Designing a minibinder against a BolA family transcriptional regulator

The target is a BolA family transcriptional regulator from the bacterial candidate phyla, possibly a single domain of it.

Target sequence: MNKKELLKEMEDALSEMGIQVKYETITGDGGYCKYKDKECIILNRVLPMSARVSALKSILKDLLSKREDVFIKPVVRDSIYGDENDQNSQ

Starting minibinder, 88 residues: NEEEEEEEEVKDIEVTFIKPNPDQMISFFRFLVKEFDEKQLALFILKVFKDYGDSLSKENIAEFLEIFVKNTGNKKRAIRVARIGLRN

Predicted complex (target, then binder):
């Protein structure tokens, strides 16, 4: 899966969780905030594709560590935790 | 009381930053003032101070509180959340 396809899958996964990714003019890479029904992910709009993927992996990894009942497609989950994606990560 | 309520309610807020640094956190907060109400903004600051307080200079802390007071008018609440969040 190329980075463009992975980014779309990650954005789709977040959208299914009810979380929209917004690209704005900010300092740094971005962040995530949630309070009750209010959620936002804000990423820097000038981030290159690889940095966007890395940022969303970081946010998804954190969300999954805090939420036990969240379903994530295996392909996305493998990308989050298996980015080295070879057998020597054991 | 209000302090106990805020200490309990801060457990309901989740905050994560990518490669966290103070300028990024402040920039993020400036966008939040457009979408969050006073209570939500107060809890965001409280969470950031609790989680990242060791990384924040006095100038960083002052800027968060200045933005909050400018947008809410509630200096008493700003002082309270700073005291609670930076207690450690």
């Amino acid at each position: 899966m190329n980075k463009k396809e992975l980014l779309k899958e990650m954005e789709d996964a977040l959208s299914e969780m009810g979380i929209q990714v917004k690209y704005e003019t900010i300092t740094g890479d971005g962040g995530y905030c949630k309070y009750k029904d209010k959620e936002c992910i804000i990423l820097n709009r000038v981030l290159p594709m690889s940095a966007r993927v890395s940022a969303l992996k970081s946010i998804l990894k954190d969300l999954l560590s805090k939420r036990e009942d969240v379903f994530i497609k295996p392909v996305v989950r493998d990308s989050i935790y298996g980015d080295e994606n070879d057998q020597n990560s054991q | 009381n209000e302090e106990e309520e805020e200490e309990e309610e801060v457990k309901d807020i989740e905050v994560t930053f990518i490669k966290p640094n103070p300028d990024q956190m402040i920039s993020f907060f400036r966008f939040l003032v457009k979408e969050f109400d006073e209570k939500q903004l107060a809890l965001f600051i409280l969470k950031v101070f609790k989680d990242y307080g060791d990384s924040l200079s006095k100038e960083n802390i002052a800027e968060f509180l200045e933005i909050f007071v400018k947008n809410t008018g509630n200096k008493k609440r700003a002082i309270r959340v700073a005291r609670i969040g930076l207690r450690n």

The site centres on the target strand from Gly31 to Tyr35, together with the preceding loop, neighbouring strands carrying Glu24 and Ile42, and a helix face from Ala55 to Leu63. The binder pairs its first strand with that central strand, lays its second helix across the sheet, and reaches target Tyr35 with its first and third helices. All structures and binding effects here are computed, not measured.

1. I13L/F36N is predicted to bind on par with the starting design. Both mutations sit in binder loops: Leu13 keeps target Tyr35 but loses Cys33, while Asn36 also leaves Cys33 and only grazes Lys38. That packing seems dispensable here, and the starting design remains the current lead.

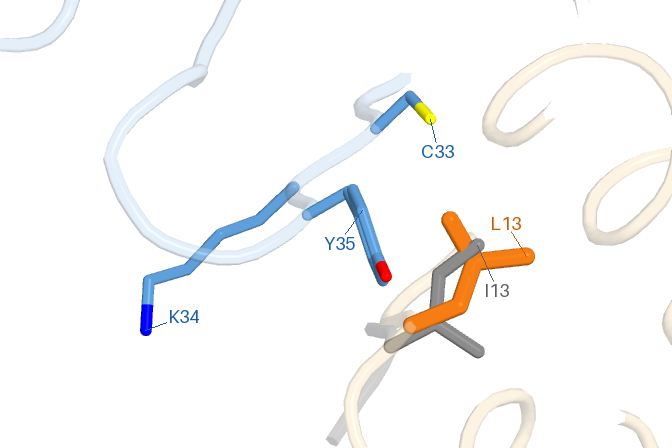
Binder mutation I13L, with the old side chain in gray, the new one in orange, and target Cys33, Lys34 and Tyr35 in blue. Only one of the repeated predictions is pictured each time, with dashes for its possible hydrogen bonds; the text follows the consensus of the predictions, so the two can differ.

2. Predicted affinity following I18V/E35I turns out higher. In the binder loop, the smaller Val18 keeps isoleucine's packing and its backbone hydrogen bond to target Gly30. On the second helix, Ile35 gives up a salt bridge to target Lys22. The contacts do not explain the gain, but both mutations are carried forward.

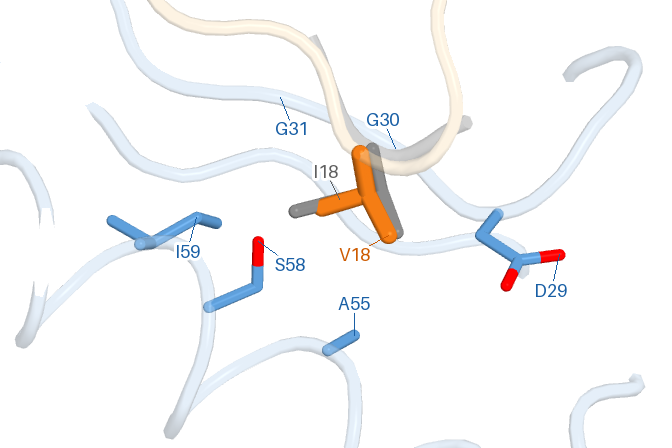
I18V beside target Asp29, Gly30, Ala55 and Ile59.

3. The computed outcome of E14Q/F28Y is a loss of binding. Binder Gln14 keeps its strand pairing with target Lys34 but loses the packing there and a salt bridge to Arg67. On the second helix, Tyr28 adds hydrogen bonds to the target backbone, which may not repay the cost of burying a hydroxyl.

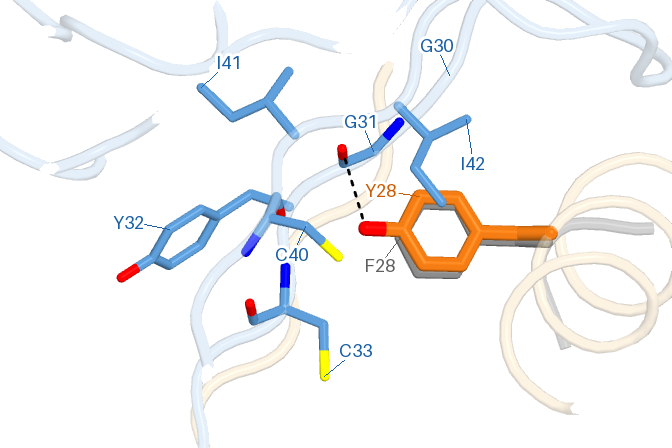
F28Y with target Gly31, Cys33, Cys40 and Ile42.

4. Q24N/Q40E is predicted to strengthen binding. On the binder's second helix, the shorter Asn24 bonds to the backbone of target Asp29 as well as Gly30. On the third, Glu40 turns a hydrogen bond with target Lys38 into a salt bridge. Either could account for the gain, and this variant becomes the current lead.

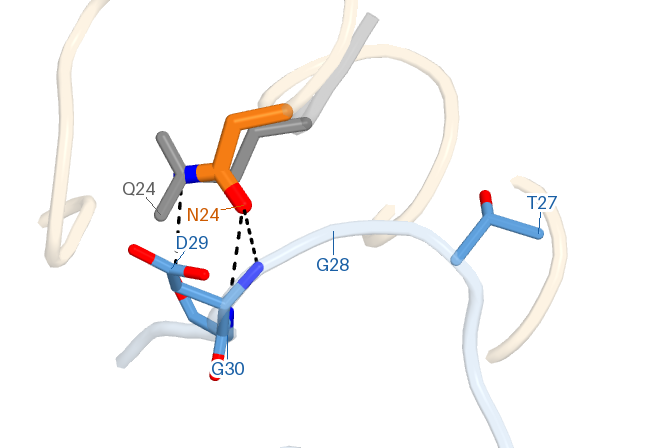
Q24N along the target loop from Thr27 to Gly30.

5. F17G/S27Q is predicted to bind more loosely than the current lead. Binder Ser27, on the second helix, hydrogen bonds to target Thr27 and Gly28, whereas glutamine merely rests against them. Binder position 17 hardly meets the target either way, although glycine could destabilize its strand.

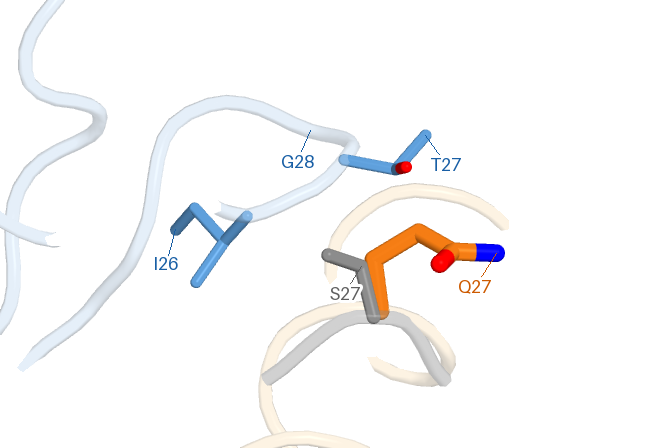
S27Q beside target Ile26, Thr27 and Gly28.

6. Modelled affinity after F28A/F31K turns out far lower. Binder Phe28 covers target Gly30 through Cys33 plus Ile42, and alanine reaches none of them. A helical turn away, Lys31 also loses target Ile42. Removing both rings probably strips out the hydrophobic centre of the interface.

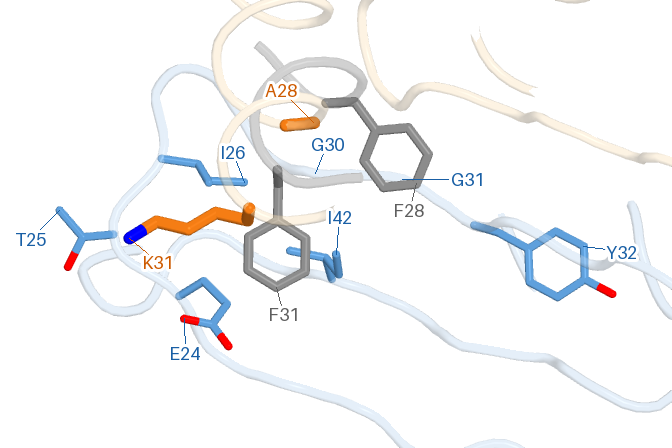
F28A and F31K with target Glu24, Ile26, Gly31, Tyr32 and Ile42.

7. For V15F/F28Y, the predicted result is a loss of binding. Phe15 on the binder strand gains target Cys33 as binder Ile13 loses it, so one contact replaces another. Binder Tyr28 again hydrogen bonds to the target backbone, with no evident benefit.

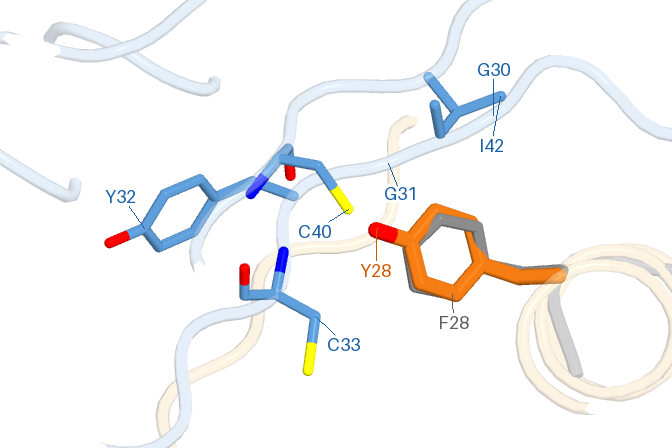
F28Y against target Tyr32, Cys33, Cys40 and Ile42.

8. F31W/K39L leaves predicted binding about unchanged. Binder Trp31 retains target Ile42, trades Ile26 for Lys22, and hydrogen bonds to Glu24. On the third helix, Leu39 removes a positive charge near target Lys36, while binder Asn24 loses its bonds to the target backbone. These changes may offset each other, and the current lead stands.

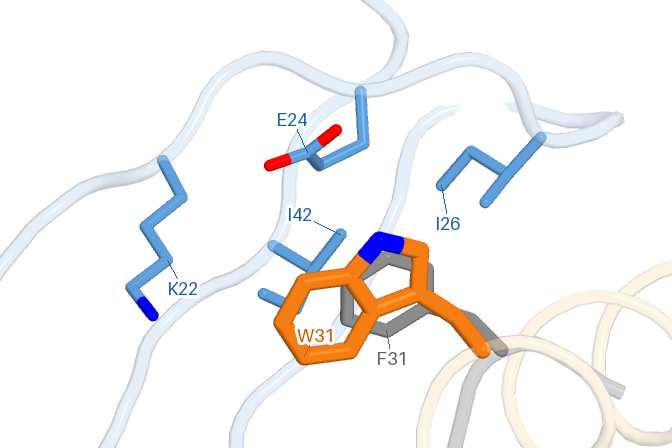
F31W among target Lys22, Glu24, Ile26 and Ile42.

9. E14Q/F31W is modelled as level with the current lead and is not kept. Binder Gln14 preserves the backbone bond to target Lys34, and Trp31 again covers target Ile42. Since E14Q is tolerated here, F28Y looks the likelier cause of the loss in variant 3.

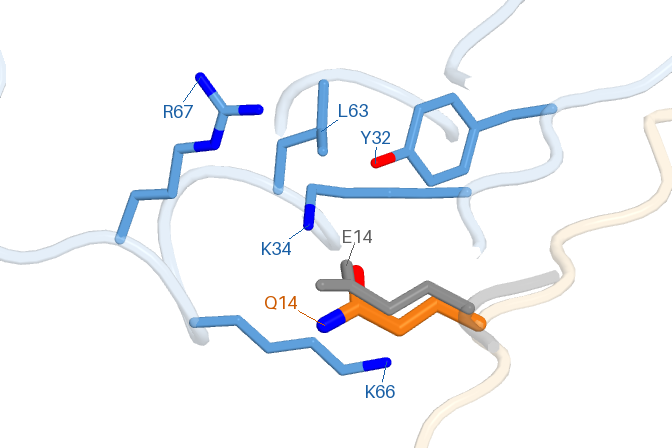
E14Q near target Lys34, Lys66 and Arg67.

10. Computed affinity with E9Y/F31D comes out lower. Position 9, on the binder's first helix, only brushes target Tyr35 before and after. Binder Asp31 still touches target Ile26 and Ile42 but loses Glu24. A small carboxylate probably suits neither those hydrophobic residues nor their acidic neighbour.

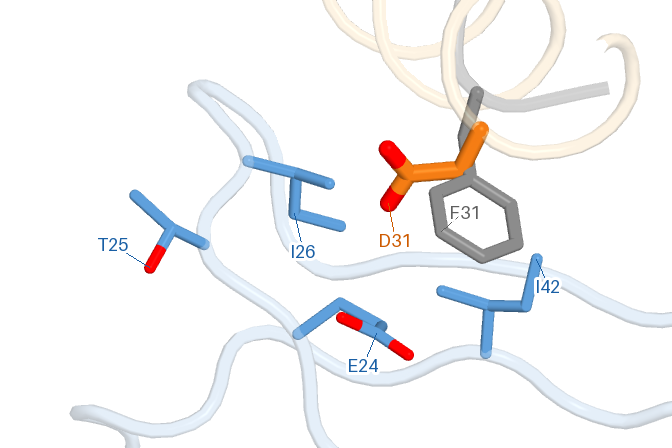
F31D with target Glu24, Ile26 and Ile42.

11. The expected effect of V15F/V18F is a large loss of binding. Binder Phe18 loses both the packing and the backbone hydrogen bond that valine makes with target Gly30, suggesting that the ring is too bulky for the end of the paired strands. Binder Phe15 again replaces Ile13 on target Cys33 and may share the blame.

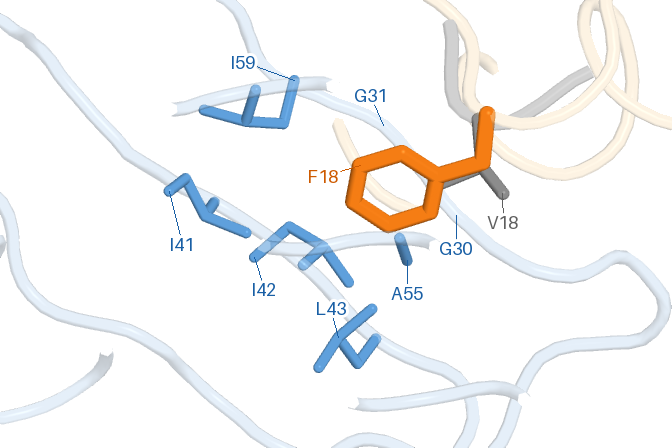
V18F near target Gly30, Leu43, Ala55 and Ile59.

12. T16I/E40I strengthens predicted binding. Ile16 on the binder strand keeps its backbone bond to target Tyr32 and exchanges a hydrogen bond to Asp62 for packing against Ile59 and Leu63. Binder Ile40 loses its salt bridge but still lies against target Tyr35 and Lys38. Added hydrophobic burial plausibly outweighs the lost polar contacts, and both mutations enter the current lead.

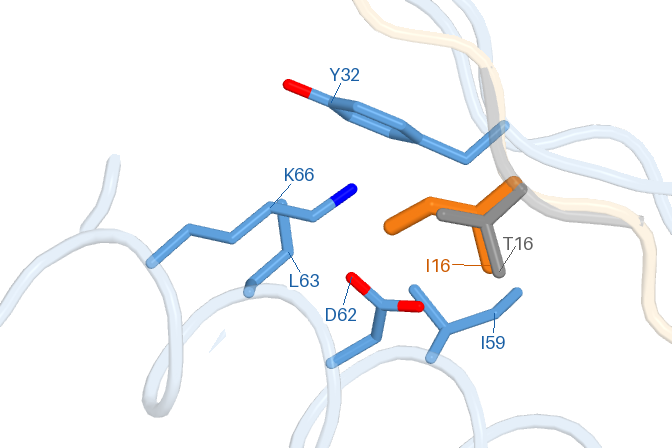
T16I with target Tyr32, Ile59, Asp62 and Leu63.

13. F28M/L43K is expected to be a looser binder than the current lead. Binder Met28 holds target Gly31 and Tyr32 but loses Gly30, Cys33 and Ile42, so a flexible chain seems a poor substitute for the flat ring. Lys43 on the third helix still meets target Tyr35, though it brings a charge to that contact.

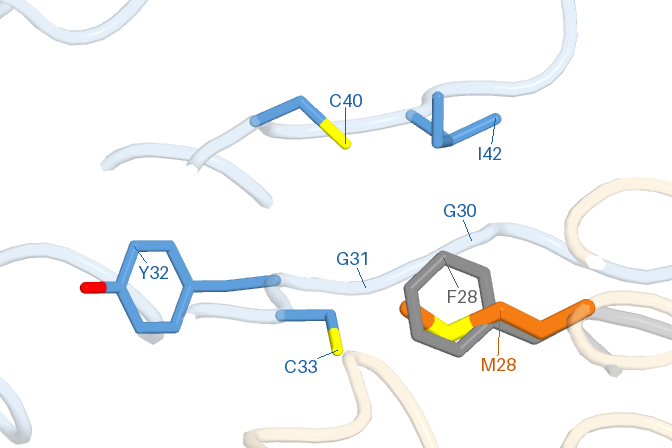
F28M over target Gly31, Tyr32, Cys33 and Ile42.

14. Predicted affinity following F28H/F36G is lower. The smaller, more polar binder His28 loses target Gly30 and Cys33, and binder Gly36 makes no lasting contact. Binder position 36 gives up its ring without net cost in variant 1, which points toward histidine, although glycine may also loosen the loop.

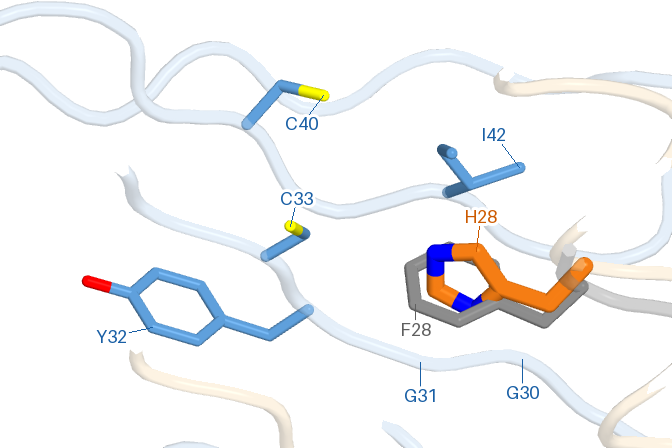
F28H with target Gly30, Tyr32, Cys33 and Ile42.

15. The modelled outcome of S27T/F28H is a large drop in binding. Binder Thr27 still bonds to target Thr27 but no longer to Gly28, and binder His28 retains only target Gly31 and Ile42. Binder Asn24 also switches partners and Phe31 loses target Ile26, suggesting that the second helix sits less well.

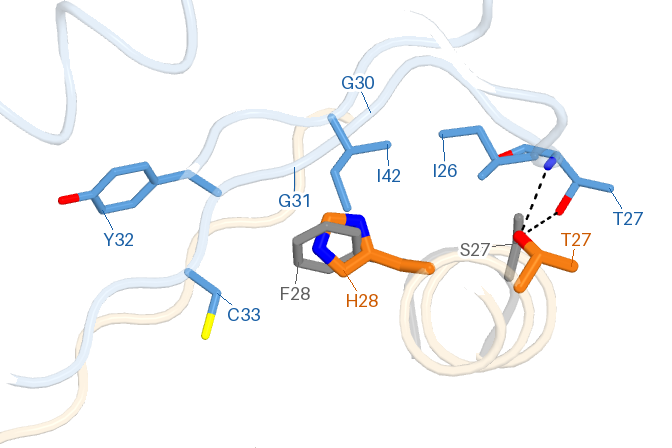
S27T and F28H beside target Ile26, Thr27, Gly31 and Ile42.

16. N24Y/F31Y is expected to leave binding much the same. Binder Tyr24 replaces hydrogen bonds to the target loop with packing against its Thr27 and Gly28. Binder Tyr31 loses target Ile26 but keeps Ile42 and hydrogen bonds to Glu24. The exchanges appear to balance, and neither mutation is kept.

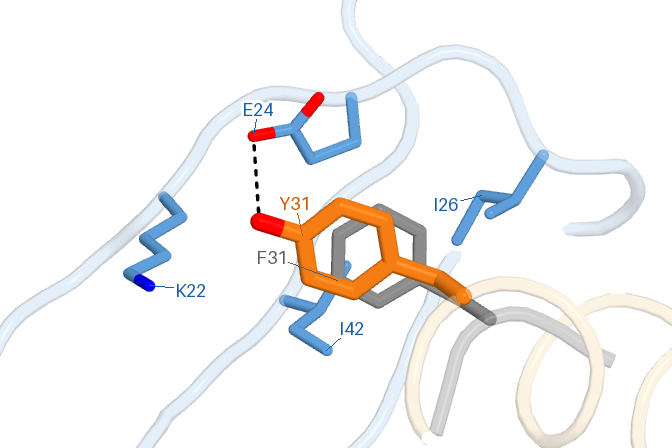
F31Y among target Lys22, Glu24, Ile26 and Ile42.

17. F28Y/K39Q is predicted to bind less tightly than the current lead. Binder position 39 only skims target Tyr35 in either form. Binder Tyr28 loses target Gly30 while bonding to the backbone of Cys33 and Cys40, again suggesting that a hydroxyl costs more here than it returns.

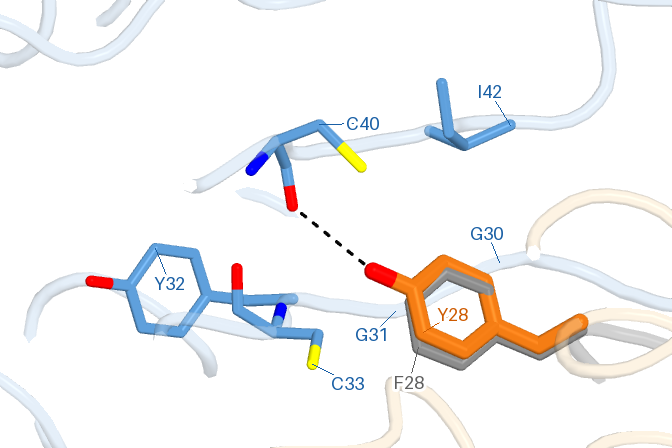
F28Y beside target Gly30, Cys33, Cys40 and Ile42.

The best design is variant 12, which carries T16I/I18V/Q24N/E35I/Q40I relative to the start. It is predicted to bind far better than the starting design, with a confidently modelled interface.

Final sequence: NEEEEEEEEVKDIEVIFVKPNPDNMISFFRFLVKIFDEKILALFILKVFKDYGDSLSKENIAEFLEIFVKNTGNKKRAIRVARIGLRN

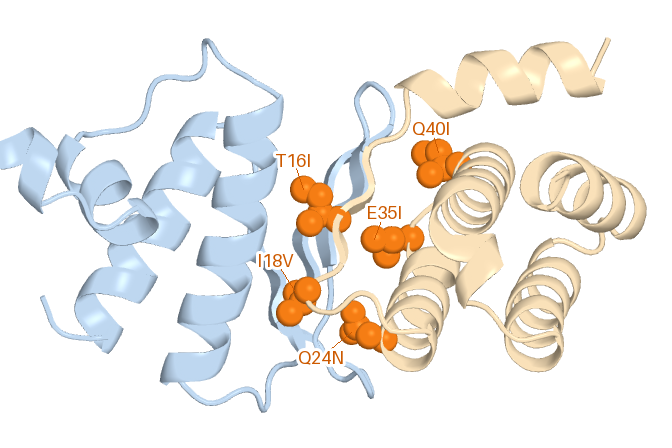
The final complex, with the target in pale blue, the binder in pale orange, and side chains that differ from the start as orange spheres.

The predictions favor a binder that pairs its backbone with target Gly30, Tyr32 and Lys34 and covers the adjoining surface with hydrophobic side chains. Because mutations come in pairs, individual preferences are inferred. The clearest is phenylalanine at binder position 28, over the target's central strand and Ile42: every variant with tyrosine, histidine, methionine or alanine there fares worse. Binder position 31 accepts phenylalanine, tryptophan or tyrosine.

Elsewhere on the binder, the models favor isoleucine at 16 to reach the target helix, a compact valine at 18, and serine at 27 to hydrogen bond with the target loop. Asparagine or tyrosine can serve at 24, and isoleucine at 40 manages without a salt bridge. They argue against a bulky ring at 18, a charge at 31, and giving up the nonpolar ring at 28, even for extra hydrogen bonds.